The target is a secondary thiamine-phosphate synthase enzyme from Sphaerobacteraceae. The site spans strands and a helix near its N-terminus, mixing hydrophobic and charged side chains.

Target sequence: MIRTTRVVVKIGGGYEMHDLTELVSGAIAESECRAGIVTVFVSHTTAAVTISEYEPGLIADIGPALERIAPAEIRYRHNALNHDDNAHSHLQSSIIGPSLVVPFDGGRLELGTWQRIVLIDGDTHPRDRQVVIQVMGE

Starting antibody Fv: VH: EVQLVQSGAEVKKPGESLKISCRGSGYTFTSYWIGWVRQMPGKGLEWMGIINPGRGHSRYSPSFQGQVTISADKSINTAYLQWSSLKASDTAMYYCARGLFYVSVDPDYRPYWGQGTLVTVSS VL: DIQMTQSPSSLSASVGDRVTITCRASQSISSFVNWYQQKPGKTPKLLIYAADDLESGVPSRFSGSGSGTDFTLTISSLQPEDFATYYCQQGYGFLYTSFGQGTKVEIK

In silico complex, binder last:
Amino acid sequence: MIRTTRVVVKIGGGYEMHDLTELVSGAIAESECRAGIVTVFVSHTTAAVTISEYEPGLIADIGPALERIAPAEIRYRHNALNHDDNAHSHLQSSIIGPSLVVPFDGGRLELGTWQRIVLIDGDTHPRDRQVVIQVMGE
Amino acid sequence: EVQLVQSGAEVKKPGESLKISCRGSGYTFTSYWIGWVRQMPGKGLEWMGIINPGRGHSRYSPSFQGQVTISADKSINTAYLQWSSLKASDTAMYYCARGLFYVSVDPDYRPYWGQGTLVTVSS
Amino acid sequence: DIQMTQSPSSLSASVGDRVTITCRASQSISSFVNWYQQKPGKTPKLLIYAADDLESGVPSRFSGSGSGTDFTLTISSLQPEDFATYYCQQGYGFLYTSFGQGTKVEIK
């Protein structure tokens, strides 16, 4: 059985992180599948999904860490060619990834105690982010 | 066009049983959960519970657990709300609805409401 | 369960007034809030979904805002047909929903 839910998450950019775990668990419960996999996909080039501890110190650390990889305040050809200011977010999203898959059993995600499914947005403007949650299971 | 059509108004006495219905059309009935909402006279909207009409599984708000039975007959695209013994406090408008449990841009997950069934329970 | 606390419970306003109704969730629910208008004897009508998205056919004088725990419905210039009861509703808790207690908007 495949059940797809499309939700909009409104997020302010600037390395905001949103905990999606309850939404994903809810989609599994709604599907009434007992075991399988769930795909989480953000259908945007400037946002990413990953698994992280959802803890205030780590949330504060993510921006500086991403800045060391693809800083917002340097020259990028993307920005110059497109008159834009968000090349760093495109690169960060490409490096982290726009999707992940979590197995579930007994109707519950196979997450460790400290693991949360998180949306990260390094863009320069507030945006509506479509998140696709697709449950495949029995 | 998605439609939820409910059974007509009921006038009952305390202690009587009642089963009201909600018939879905214009969509695949078994693919969407159906919920029930109570509105007591002059009061707000209260979520009662939901059913997966494809699997027949119901879930209830804690306030309504054990007070009502939610069921469905998928062969006639109909969900039901049932009391075994009505009380005067069951006097209310009852709505069925699809899609109350999602905030989505997809039209298939937007809320659709039945027209309501007025239940009056009095001696 | 996620509780939605709506304020005020009622208000009196004149045609042309700006009206603001607030709703607070007991936990963060991101932007997963709907707003409904209900007139006596009628089914609830969806006005706003996803906190700030206007439903098709709803006049642009209606707007929504907020995220997390605090949400607002605004009517920029109240019209005679807007005298009704308004409800917020959370869509965050899959398979379980809840409504604010309602705000009755009455003519002054």
């Amino acid at each position: 059985m495949i059940r797809t839910t499309r939700v909009v998450v409104k997020i302010g950019g600037g390395y905001e992180m949103h905990d999606l775990t309850e939404l994903v668990s809810g989609a599994i419960a709604e599907s009434e599948c007992r075991a399988g996999i769930v795909t989480v996909f953000v259908s945007h080039t400037t946002a990413a999904v990953t698994i992280s501890e959802y803890e205030p110190g780590l949330i504060a650390d993510i921006g500086p860490a991403l800045e060391r990889i693809a800083p917002a305040e340097i020259r990028y050809r993307h920005n110059a060619l497109n008159h834009d200011d968000n090349a760093h977010s495109h690169l960060q999203s490409s490096i982290i990834g726009p999707s992940l898959v979590v197995p579930f059993d007994g109707g519950r995600l196979e997450l460790g105690t400290w693991q949360r499914i998180v949306l990260i947005d390094g863009d320069t403007h507030p945006r509506d982010r479509q998140v696709v949650i697709q449950v495949m299971g029995e | 066009e998605v439609q939820l059509v409910q059974s007509g108004a009921e006038v009952k006495k305390p202690g009587e049983s009642l089963k009201i219905s909600c018939r879905g059309s214009g969509y695949t009935f078994t693919s969407y959960w159906i919920g029930w909402v109570r509105q007591m006279p002059g009061k707000g909207l209260e979520w009662m519970g939901i059913i997966n009409p494809g699997r027949g599984h119901s879930r209830y708000s804690p306030s309504f657990q054990g007070q009502v039975t939610i069921s469905a007959d998928k062969s006639i695209n109909t969900a039901y709300l049932q009391w075994s013994s009505l009380k005067a406090s069951d006097t209310a408008m009852y709505y069925c609805a699809r899609g109350l449990f999602y905030v989505s841009v997809d039209p298939d997950y937007r809320p659709y409401w039945g027209q309501g069934t007025l239940v009056t329970v009095s001696s | 369960d996620i509780q939605m606390t709506q304020s005020p419970s009622s208000l009196s306003a004149s045609v042309g007034d700006r009206v603001t109704i607030t709703c607070r969730a007991s936990q963060s629910i991101s932007s997963f809030v709907n707003w409904y208008q209900q007139k006596p004897g009628k089914t609830p009508k969806l006005l706003i979904y996803a906190a700030d998205d206007l439903e098709s056919g709803v006049p642009s004088r209606f707007s929504g805002s907020g995220s997390g725990t605090d949400f607002t419905l605004t009517i920029s210039s109240l019209q005679p047909e807007d005298f009704a009861t308004y409800y917020c509703q959370q869509g965050y808790g899959f398979l379980y929903t809840s409504f604010g207690q309602g705000t009755k908007v009455e003519i002054k």

Numbering is sequential along each chain. All structures and binding changes here are computed predictions, not experimental observations.

## Trial 1

Heavy-chain Asp106 forms a salt bridge with target Arg6, and light-chain Ser30 grazes target Val9 and His18. Do Asp106→Asn and Ser30→Arg raise affinity?

Prediction: No, affinity falls far below that of the start, which remains the working design. The variant cannot be placed reliably, but neutralizing the aspartate may sacrifice a useful charge pair.

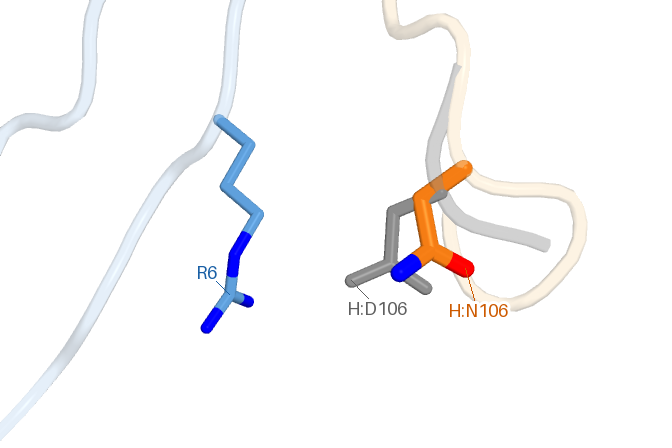
Heavy-chain Asp106→Asn overlaid on the earlier pose near target Arg6, with the old side chain gray, the new orange and the target blue. These views use one predicted model apiece and draw its polar contacts as dashes; a bond that most other predictions lack is treated as absent in the text.

## Trial 2

Heavy-chain Ser104 hydrogen-bonds to target Arg6's backbone, while light-chain Leu95 rests against target Ala29 and Glu30. True or false: Ser104→Lys with Leu95→Ile weakens binding?

Prediction: True, so both are dropped. The lysine sits near target Lys10, and the isoleucine keeps only the Ala29 contact. Charge repulsion and reduced packing may outweigh contacts gained elsewhere.

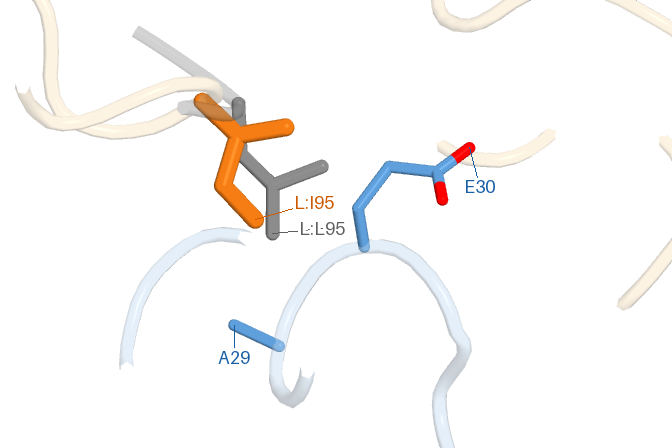
Light-chain Leu95→Ile with target Ala29 and Glu30.

## Trial 3

Heavy-chain His57 packs against and hydrogen-bonds to target Glu32; light-chain Ser31 touches target Lys10. Do His57→Asn and Ser31→Asn leave affinity intact?

Prediction: No, it drops sharply, and neither is kept. Without a dependable pose, the cause is unclear.

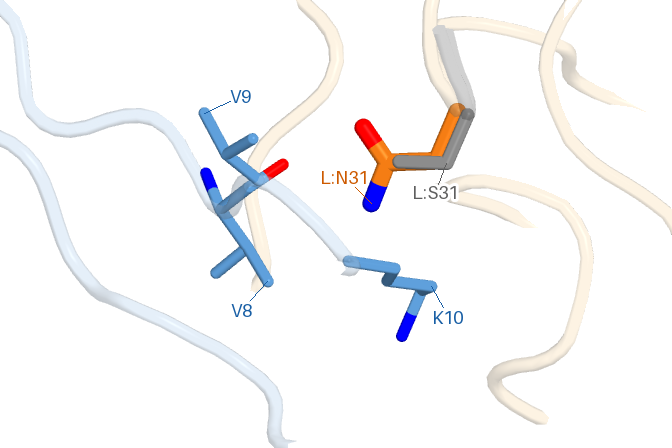
Light-chain Ser31→Asn overlaid on the earlier pose, with target Val8, Val9 and Lys10.

## Trial 4

Heavy-chain Arg59 brushes target Ala29 and Glu32, and heavy-chain Tyr109 hydrogen-bonds to target Thr4's backbone. If built, would a variant with Arg59→Gly and Tyr109→Ser beat the working design?

Prediction: Probably not; it would fall far short. Its pose is uncertain, though removing two large side chains could leave the loops poorly supported.

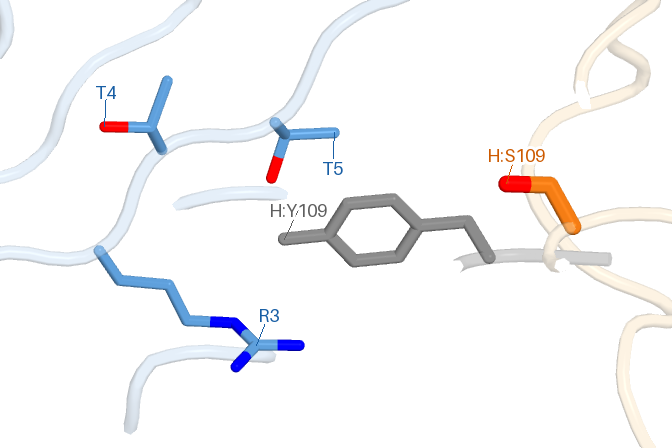
Heavy-chain Tyr109→Ser with target Arg3, Thr4 and Thr5.

## Trial 5

Heavy-chain Trp33 lies against target Glu30 and Glu32, hydrogen-bonding to the former's backbone. Light-chain Tyr92 covers target Glu22 and Leu23. Any binding penalty from Trp33→Ala with Tyr92→Trp?

Prediction: Yes, a large one, and both are discarded. No trustworthy pose emerges. Alanine cannot replace the indole's contacts, and the new tryptophan may crowd its neighbors.

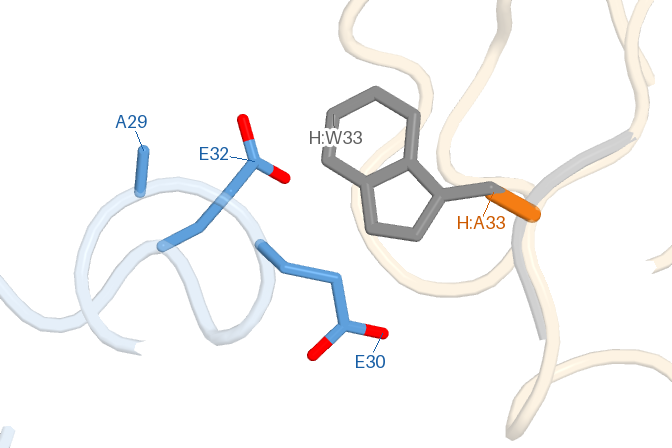
Heavy-chain Trp33→Ala overlaid on the earlier pose, with target Ala29, Glu30 and Glu32.

## Trial 6

Heavy-chain Ser31 hydrogen-bonds through its backbone to target Arg3, and light-chain Ala50 just reaches target Lys10. Briefly: what do Ser31→Asp and Ala50→Gln do to binding?

Prediction: They improve it and join the working design. The glutamine hydrogen-bonds to target Val8's backbone and leans on Lys10, while the aspartate only skims Arg3. Light-chain Gln27 gains a hydrogen bond to target Glu22. Reaching the strand's backbone plausibly helps, though neither edit is tested alone.

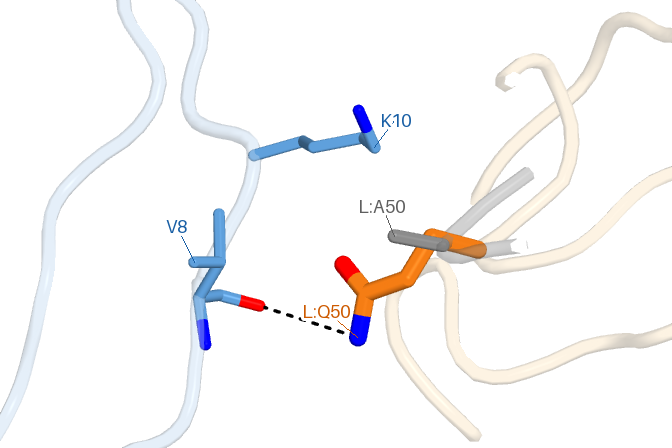
Light-chain Ala50→Gln with target Val8 and Lys10.

## Trial 7

Light-chain Gln50 now engages target Val8 and Lys10, while light-chain Tyr92 covers target Glu22 and Leu23. Is there an affinity gain from Gln50→Ala with Tyr92→Leu?

Prediction: No, a large loss, so the working design stands. Alanine gives up the backbone bond, and leucine touches only Glu22. Both may be too short to do their predecessors' jobs.

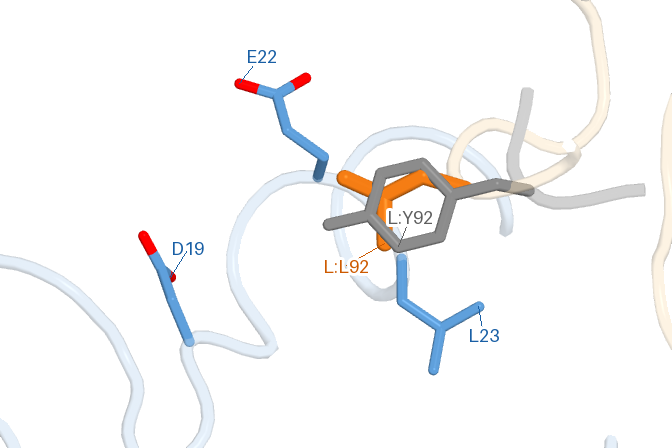
Light-chain Tyr92→Leu with target Asp19, Glu22 and Leu23.

## Trial 8

Heavy-chain Val103 contacts target Val7, and light-chain Ser30 grazes target Val9, Lys10 and His18. True or false: Val103→Pro with Ser30→Ile makes a weaker binder?

Prediction: False, it makes a stronger one, and both carry forward. Proline settles against target Leu23, and isoleucine against Val9 and His18. Fuller hydrophobic packing is a likely reason, and proline may also stiffen its loop.

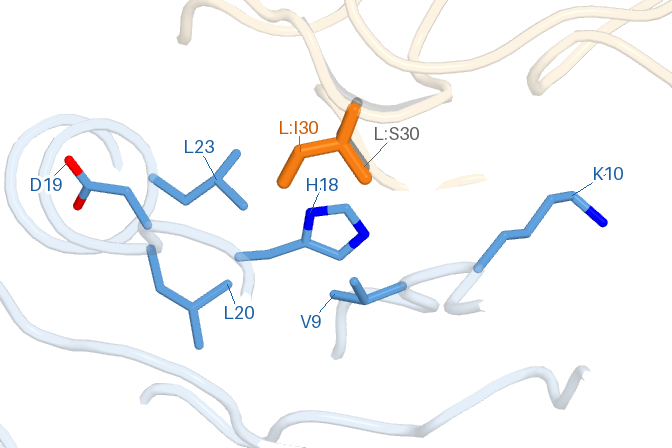
Light-chain Ser30→Ile with target residues including Val9 and His18.

## Trial 9

Heavy-chain Arg55 holds target Glu32 through packing, a salt bridge and a hydrogen bond to its backbone. Light-chain Gly93 has no lasting target contact. Does affinity stay intact with Arg55→Asn and Gly93→Arg?

Prediction: Yes, it is about the same, and the working design is unchanged. Asparagine hydrogen-bonds to Glu32, while the new arginine pairs with target Glu22. One salt bridge may offset the loss of another.

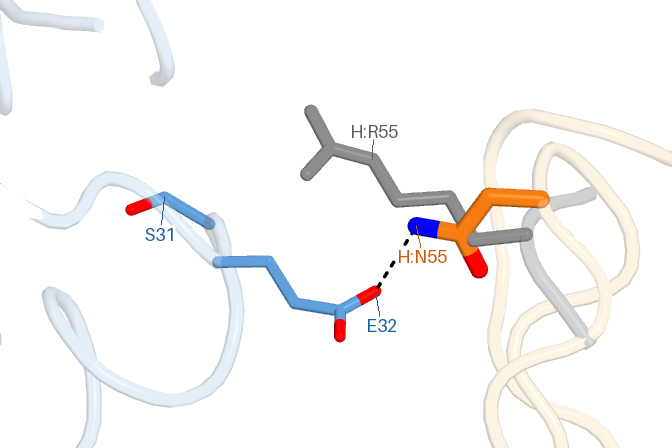
Heavy-chain Arg55→Asn with target Ser31 and Glu32.

## Trial 10

Heavy-chain His57 still packs against and hydrogen-bonds to target Glu32, while heavy-chain Val105 now lacks a consistent contact. Would a variant built with His57→Asn and Val105→Ile outbind the working design?

Prediction: Probably not; it would trail badly. Isoleucine reaches target Val8, and asparagine keeps the Glu32 hydrogen bond without the packing. Together with trial 3, this suggests that the histidine ring matters.

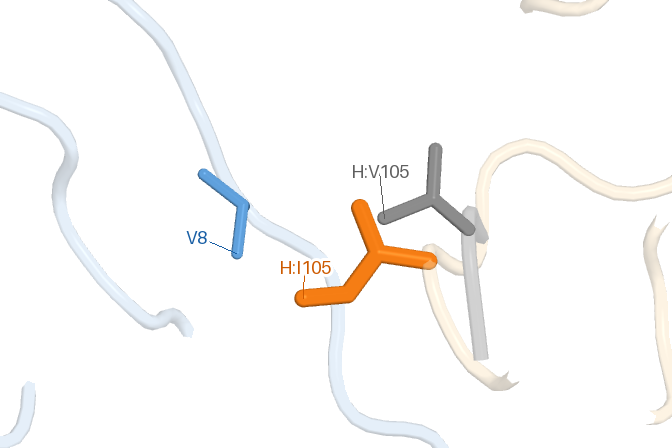
Heavy-chain Val105→Ile with target Val8.

## Trial 11

Heavy-chain Arg59 brushes target Ala29, and heavy-chain Tyr102 rests on target Glu30. Any cost to binding from Arg59→Gly with Tyr102→Arg?

Prediction: Yes, a steep one, so neither stays. Glycine makes no lasting contact. The new arginine forms a salt bridge with Glu30 and touches target Leu23, but heavy-chain Pro103 and light-chain Phe94 both lose that leucine. Disrupted hydrophobic packing may outweigh the new charge pair.

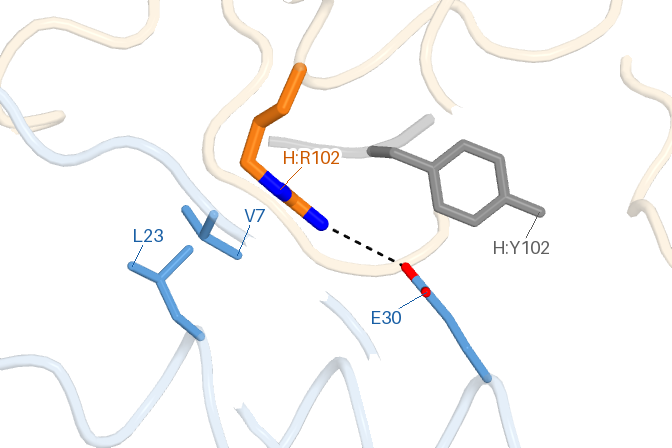
Heavy-chain Tyr102→Arg, with the old binder overlaid on the new pose, beside target Val7, Leu23 and Glu30.

## Trial 12

Heavy-chain Trp33 and His57 together supply packing and hydrogen bonds at target Glu30 and Glu32. In short: how do Trp33→Asn and His57→Tyr affect binding?

Prediction: They impair it severely and are dropped. Asparagine scarcely reaches Glu30, and tyrosine touches both glutamates without hydrogen-bonding. Heavy-chain Asn52 also loses its bond to Glu32, suggesting that bulk cannot replace this polar network.

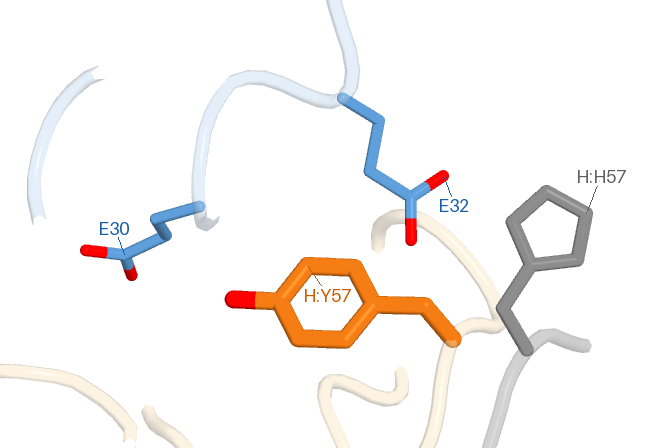
Heavy-chain His57→Tyr with target Glu30 and Glu32.

## Trial 13

Light-chain Gln50 still engages target Val8 and Lys10, and light-chain Tyr92 covers target Glu22 and Leu23. Do Gln50→Ala and Tyr92→Ser increase affinity?

Prediction: No, they greatly reduce it, and neither is kept. Alanine's backbone hydrogen-bonds to Lys10, but the Val8 bond disappears. Serine hardly meets Leu23, and light-chain Phe32 loses target Val7 and Leu23. As in trial 7, lost backbone bonding and hydrophobic cover could both contribute.

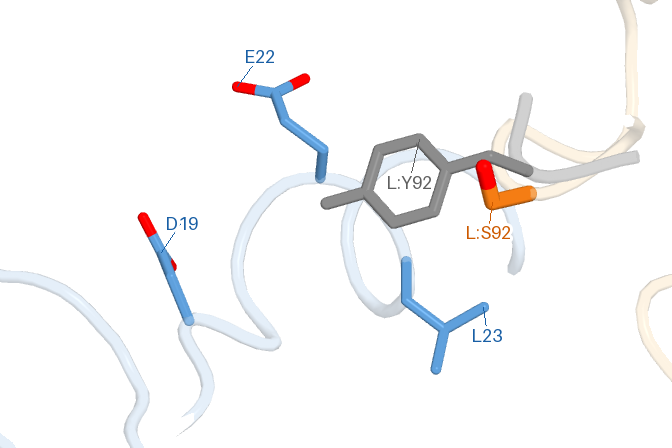
Light-chain Tyr92→Ser with target Asp19, Glu22 and Leu23.

## Trial 14

Neither heavy-chain Phe101 nor heavy-chain Val105 consistently touches the target. True or false: Phe101→His with Val105→Ile weakens binding?

Prediction: False, binding strengthens, and both are adopted. Histidine only grazes target Glu30, and isoleucine makes no lasting contact, so their own contacts explain little. The benefit may be indirect: heavy-chain Arg59 gains a salt bridge to target Glu32, heavy-chain Tyr102 trades packing for a hydrogen bond at Glu30, and heavy-chain Pro103 reaches target Val7.

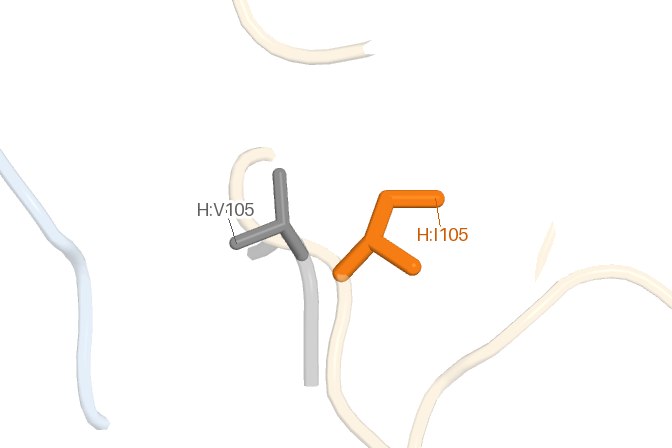
Heavy-chain Val105→Ile, with no target residue close enough to draw.

## What this target wants

The best design comes from trial 14 and is predicted to bind far better than the start, with a confidently modelled interface. It carries heavy-chain Ser31→Asp, Phe101→His, Val103→Pro and Val105→Ile, plus light-chain Ser30→Ile and Ala50→Gln.

Final sequence: VH: EVQLVQSGAEVKKPGESLKISCRGSGYTFTDYWIGWVRQMPGKGLEWMGIINPGRGHSRYSPSFQGQVTISADKSINTAYLQWSSLKASDTAMYYCARGLHYPSIDPDYRPYWGQGTLVTVSS VL: DIQMTQSPSSLSASVGDRVTITCRASQSIISFVNWYQQKPGKTPKLLIYQADDLESGVPSRFSGSGSGTDFTLTISSLQPEDFATYYCQQGYGFLYTSFGQGTKVEIK

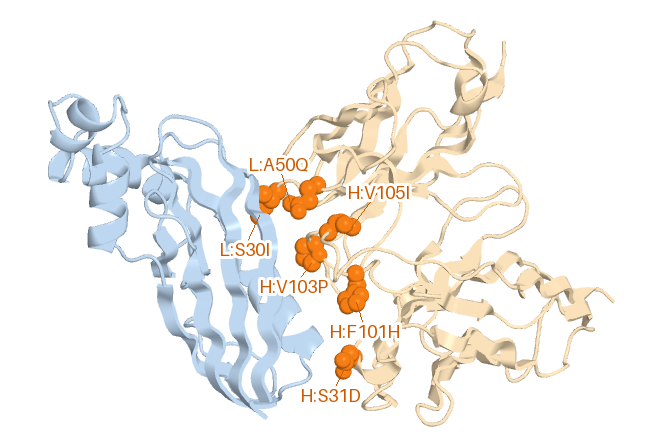
The final complex, with the target pale blue, the binder pale orange and side chains that differ from the start as orange spheres.

Because edits come in pairs, preferences at single positions are inferences. Over target Val7, Val9, His18 and Leu23, the predictions favor hydrophobic and aromatic cover from heavy-chain Pro103 and light-chain Ile30, Phe32, Tyr92 and Phe94. At target Glu30 and Glu32, they favor hydrogen-bond donors, especially rings: heavy-chain Trp33, His57 and Tyr102, supported by heavy-chain Asn52 and Arg59. Along the strand, they favor light-chain Gln50 reaching target Val8's backbone, with light-chain Asp52 and Asp53 pairing with target Lys10.

The predictions argue against shrinking the interface aromatics, placing positive charge near target Lys10, or gaining a salt bridge at the expense of packing around target Leu23.